Tuning a helical minibinder against SaeR

The surface this binder covers on the response regulator SaeR, from Nitrososphaeria, is mostly helical. It has a patch of hydrophobic side chains bordered by polar and charged ones, and the 68-residue minibinder lays two helices across it. Nothing here is measured in a lab: the structures and the effect of each substitution are computed predictions.

Target sequence: MLTESTVDNKHSIILVEDDIDVSNILAGHFNLAKFKVYKTASAIECLAKLKELNNRVDIILINGTIAADRGPMLIVNIRKLNLDVKIFALAENENSKTRVLDYGADEFAVKPISPTTVVEKISMLLMKKPVESQIK

Starting binder: MKYKPTDSPETREIKAILYALLDQLFNTLDQTFLEVMDMAGVNEKKVTAIFDGIEKSLSAAVKAVDNL

Here is the predicted structure of the unmutated complex.
Amino acid sequence: MLTESTVDNKHSIILVEDDIDVSNILAGHFNLAKFKVYKTASAIECLAKLKELNNRVDIILINGTIAADRGPMLIVNIRKLNLDVKIFALAENENSKTRVLDYGADEFAVKPISPTTVVEKISMLLMKKPVESQIK
Amino acid sequence: MKYKPTDSPETREIKAILYALLDQLFNTLDQTFLEVMDMAGVNEKKVTAIFDGIEKSLSAAVKAVDNL
């Protein structure tokens, strides 16, 4: 009988990325790092996944065209749900960094960035405990 | 991208109005989606598809406003 799923400290991530090749590459790297990965291609799909999971996810990575067109509004709307989920934003340049952080993202990085570095940054972000230990 | 250096003052005013409308529509879209998805008997797949289609239209409108 196999019970590998009894391992603690697995993290969960929603990827918000409409480029399937980028999404698959990131998902592969997060899978290797023992994350449970949920791939979504739009802000609405991200919100649907959050509902499906009862808002129980450790981090949301907003990448690609969605970050350019809608990313800040998705961040605002996630924060209106009063979620304590971590939000990591990837962008094409530094121009939006202050705005994205002001909207509630916990971290911001500029492309190009290796998937390995993204996983490292997210892993470090998740090692920081929230203000209170999680009840629930 | 939003405002170009070559935009006339009139164009910038029009863009500002349209962006404000689009921001409100995105906000309403998300909040309404979550409310409907919490209702008993909801067909989650069909509702998600409807709202995803609306989101695509709003995103296209943002790009159209960018290019005024």

At the outset, the binder's first helix sets F33 against target I44, L47 and A48, while its second adds F51 beside target I44. Binder D30 and E55, one from each helix, both pair with target R70. Each mutant is made from, and compared with, the best design so far, called the parent sequence.

Here N27->D raises predicted binding by a wide margin. The original asparagine, in the first helix, hydrogen bonds to target K80. Aspartate turns that into a salt bridge, hydrogen bonds to target N77 and rests against target M73, while binder D23 gains a salt bridge to target R99. A negative charge of nearly the same shape seems to suit the nearby lysine. The substitution is kept.

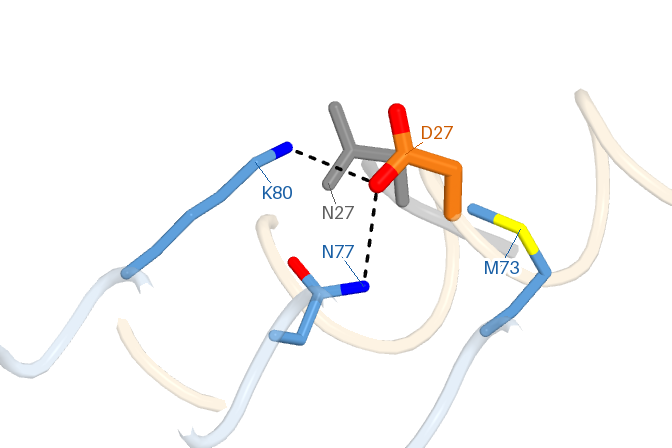
N27->D beside target M73, N77 and K80, with the old side chain gray, the new one orange and target residues blue. These views use one predicted model apiece and draw its polar contacts as dashes; the description keeps to bonds found in a majority of the models.

Carrying D30->S, the binder is predicted to be greatly impaired relative to the parent sequence. Aspartate lies against target L47 and N77, hydrogen bonds to the latter and pairs with target R70. Serine only touches N77, probably lacking the reach and charge for the rest, so D30 stays.

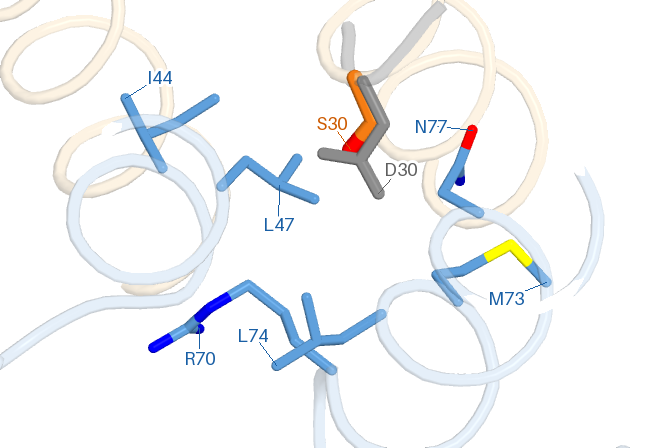
D30->S with target L47, R70, N77 and their neighbors.

The modelled complex with the D52->H mutant binds much less tightly than the parent sequence does. This second-helix aspartate hydrogen bonds to target S42 but sits near the like charge of target E45. Histidine bonds to E45 instead, which looks helpful, yet binder D23 and F26 lose touch with target M73. The larger ring may shift the binder's seating, and it is not kept.

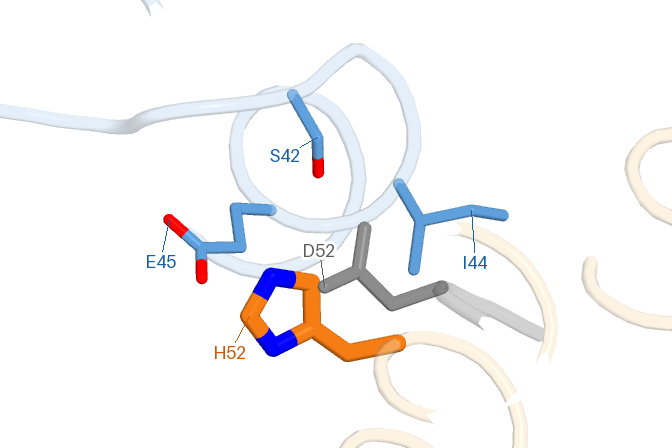
D52->H with target S42, I44 and E45.

Introducing F26->Y and S59->D raises the binder's predicted affinity. In the first helix, tyrosine lies against target R70 and M73 just as phenylalanine does. In the second, position 59 goes from no lasting contact to grazing R70, where a negative charge could be welcome. Binder E55 also gains a hydrogen bond to target S42. Neither substitution can be credited alone, and both join the parent sequence.

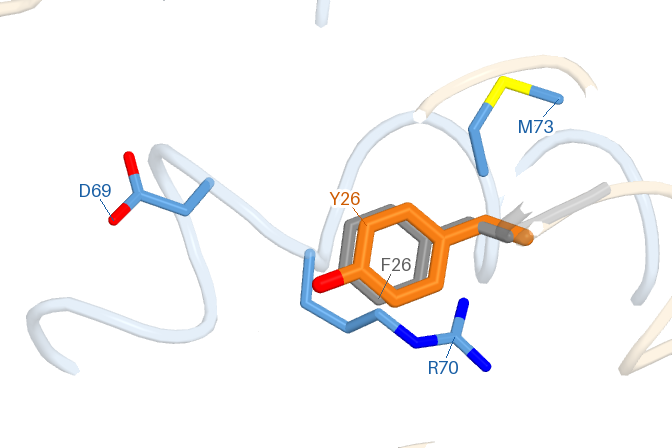
F26->Y with target D69, R70 and M73.

The computed affinity of the F33->Y mutant comes out about even with the parent sequence. Both rings cover target I44, L47 and A48, so the added hydroxyl appears tolerated without contributing. Phenylalanine stays.

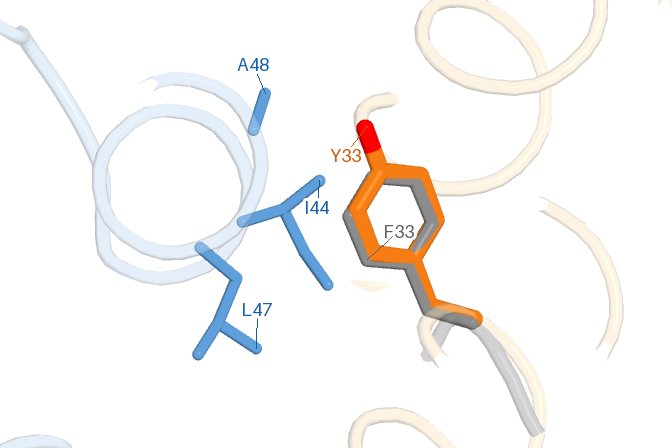
F33->Y with target I44, L47 and A48.

Here D27->K with E44->R sharply lowers predicted binding. Lysine still touches target M73 but loses the bonds to target N77 and K80. On the second helix, arginine replaces a glancing contact with target K51 by a hydrogen bond to its backbone. Putting positive charges near target lysines is a plausible cause, though the two effects cannot be separated. Both are dropped.

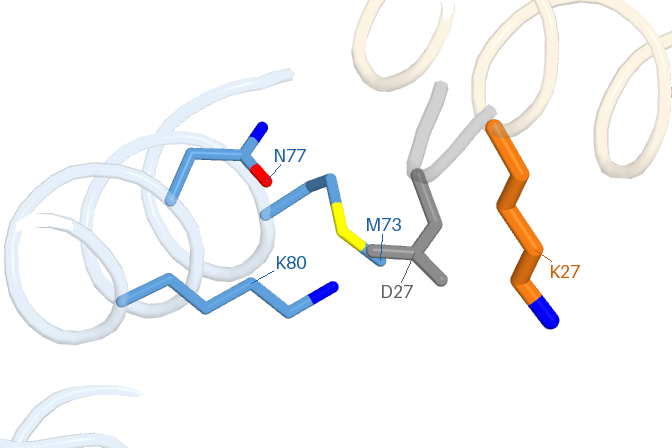
D27->K with target M73, N77 and K80.

Carrying D23->W and Q31->N, both in the first helix, the binder is essentially unchanged in predicted binding. Tryptophan gives up the salt bridge to target R99 and spreads over target P72, M73, V76 and Y103. Position 31 only skims target N77 and K80 with either amide. The new packing may simply offset lost charge pairing, and the parent sequence stands.

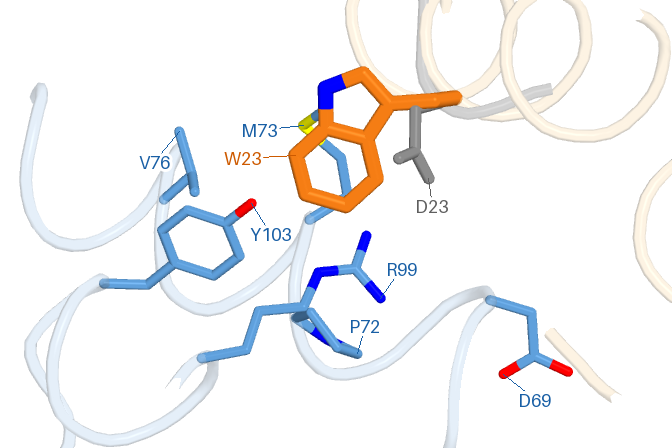
D23->W with target residues including P72, M73, V76, R99 and Y103.

The complex with the Y26->W and F33->I mutant is predicted to bind far less tightly. The parent's rings lie on target R70 and M73 and on the patch around target I44, respectively. The mutant cannot be placed reliably on the target, so there are no new contacts to explain the loss. Neither substitution is kept.

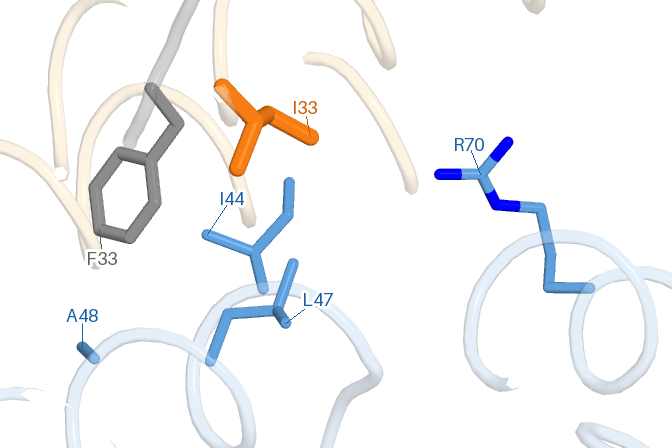
F33->I with target I44, L47, A48 and R70.

Introducing D30->N greatly lowers the binder's expected affinity. Asparagine preserves the packing against target L47 and N77 and the hydrogen bond to N77, but has no salt bridge to target R70. Binder E55 loses its own bridge to that arginine too. Taken with the serine mutant, this suggests that shape is not enough at position 30 and that the charge matters. Aspartate stays.

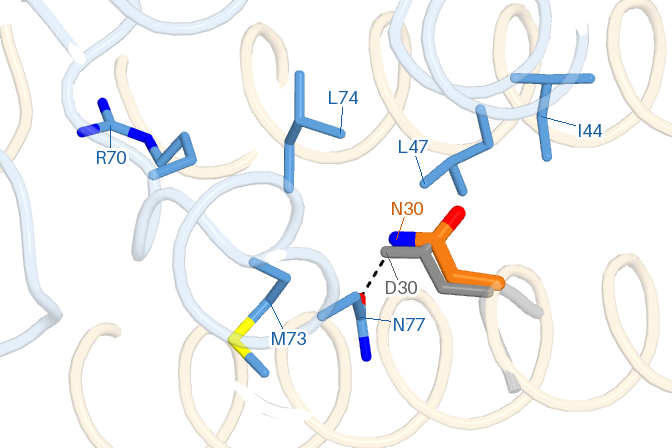
D30->N with target L47, R70, N77 and their neighbors.

The predicted affinity of the F33->A mutant comes out behind the parent sequence. Where the ring spans target I44, L47 and A48, alanine hardly reaches I44. Binder M37 picks up a contact with target A48, apparently too little to replace the lost hydrophobic cover, and F33 remains.

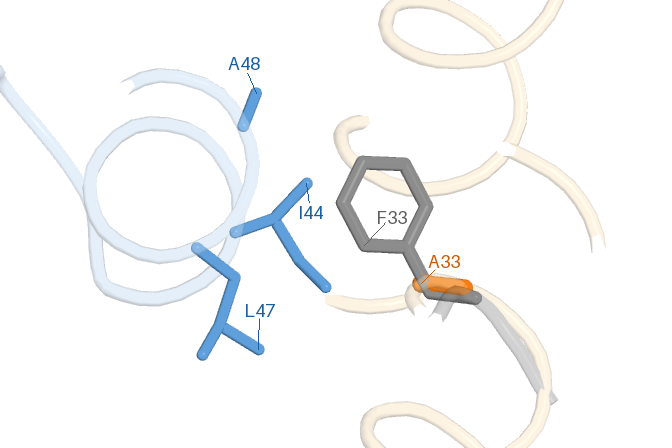
F33->A with target I44, L47 and A48.

Here Q31->D lowers computed binding steeply. Glutamine only brushes target N77 and K80, whereas aspartate forms a salt bridge with K80. Meanwhile, binder D27 loses its hydrogen bond to target N77, and binder D23 loses target M73 and R99. The new acid may compete with D27 for the lysine and disturb a better arrangement. It is discarded.

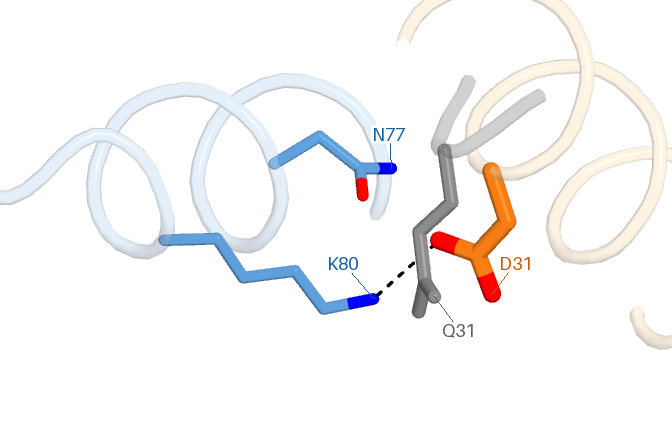
Q31->D with target N77 and K80.

Carrying F51->N and E55->M, the binder is severely impaired in predicted binding. In the parent sequence, both residues touch target I44, and E55 also bonds to target S42, R70 and the backbone of A43 and I44. No trustworthy bound structure emerges for the mutant. Asparagine would offer less hydrophobic surface and methionine could not reproduce those polar bonds, so either could be responsible. Both are dropped.

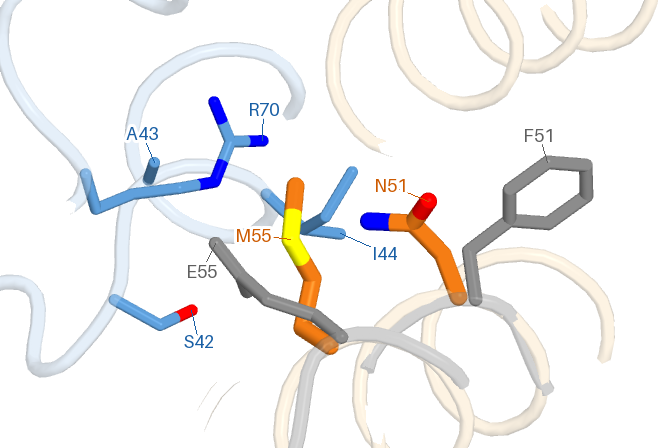
E55->M and F51->N, laid onto the earlier design's pose, with target S42, A43, I44 and R70.

The modelled complex with the D30->V and V62->Y mutant binds much less tightly than the parent sequence does. Valine retains only a contact with target N77. On the second helix, position 62 goes from grazing target D69 to leaning on target R70, and binder D59 now pairs with that arginine. The loss fits the other D30 replacements, although tyrosine may share the blame. Neither is kept.

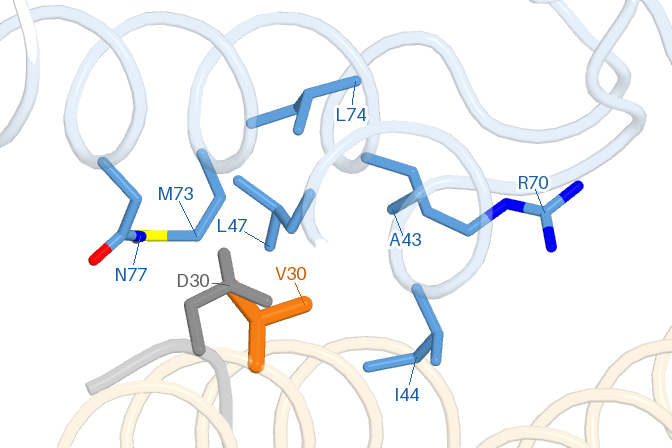
D30->V with target L47, R70, N77 and their neighbors.

Introducing Y26->W alone greatly lowers predicted affinity. Tryptophan touches target R70 and M73 just as tyrosine does, so the contacts do not explain the result, though the larger ring may fit poorly. This substitution could by itself account for the earlier loss alongside F33->I. Tyrosine stays.

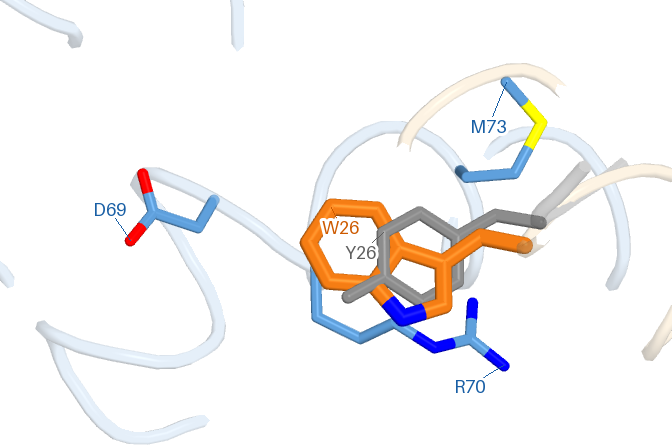
Y26->W with target D69, R70 and M73.

The computed affinity of the Q31->E and F51->Y mutant comes out far behind. Glutamate loses the light touch on target N77 and K80, while tyrosine still meets target I44. Elsewhere, binder K2 and D23 lose their salt bridges to target D69 and R99. Another acid at 31 or a hydroxyl near the hydrophobic patch might be the cause, and both are set aside.

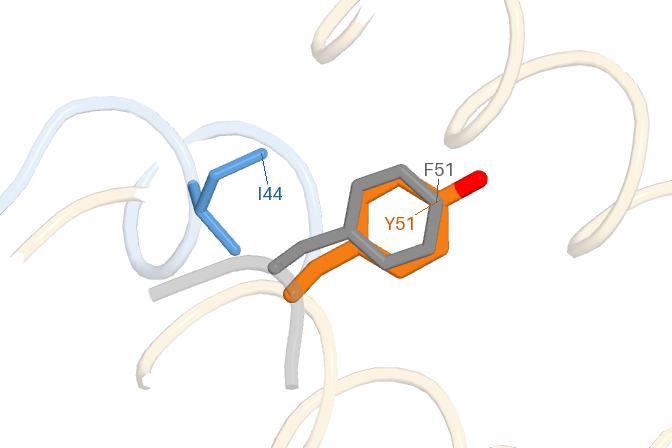
F51->Y with target I44.

Here D52->V raises predicted binding. Valine gives up the hydrogen bond to target S42, removes a negative charge beside target E45 and settles against target I44. Histidine also removes that charge yet fares badly, so the gain probably depends on a compact hydrophobic side chain as well. Valine joins the parent sequence.

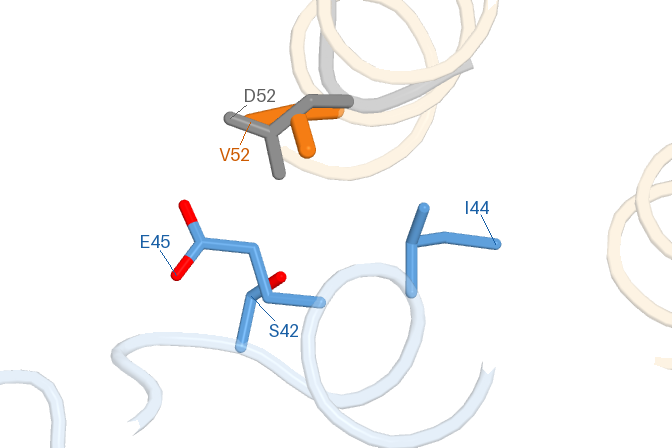
D52->V with target S42, I44 and E45.

Carrying K45->D, the binder is about unchanged in predicted binding. Neither side chain at this second-helix position makes a lasting contact with the target, which likely explains why a charge reversal matters so little. Lysine stays.

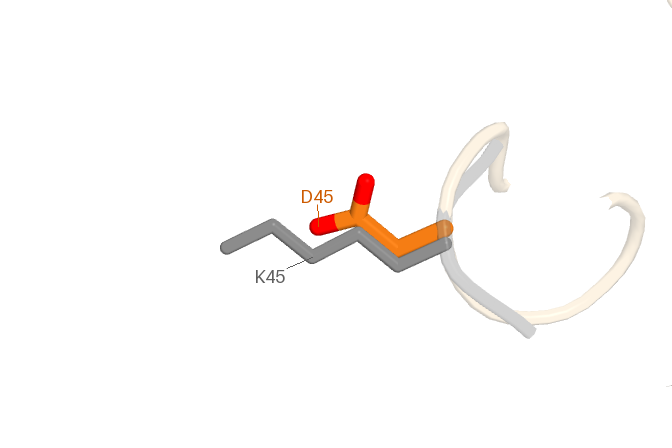
K45->D, with no target residue close enough to be drawn.

The best design overall carries N27->D, F26->Y, S59->D and D52->V, and is predicted to bind far better than the starting binder.

Final sequence: MKYKPTDSPETREIKAILYALLDQLYDTLDQTFLEVMDMAGVNEKKVTAIFVGIEKSLDAAVKAVDNL

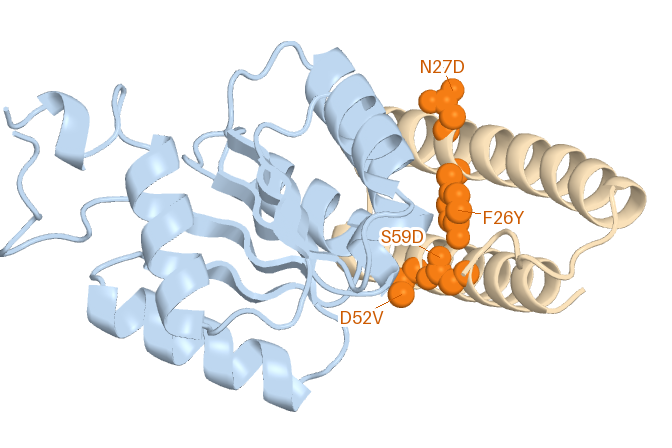
The whole final complex, with the target pale blue, the binder pale orange and side chains that differ from the start as orange spheres.

The predictions favor a binder that meets this target's basic residues with precisely placed acids. Aspartate at binder position 27 engages target K80 and N77, and aspartate at 30 pairs with target R70. Binder E55 also holds R70 and the backbone of target A43 and I44, though its contribution is never isolated. Over the patch of target I44, L47 and A48, they favor hydrophobic cover: phenylalanine or tyrosine at binder position 33, valine at 52 and, on evidence only from paired substitutions, phenylalanine at 51. Against target R70 and M73, they favor tyrosine at binder position 26 in company with aspartate at 59.

The predictions argue against neutral side chains at binder position 30, tryptophan at 26, alanine at 33, histidine at 52 and, less certainly, lysine at 27. They also disfavor aspartate at 31 despite its new salt bridge, a reminder to judge each added contact by what happens to the rest of the interface.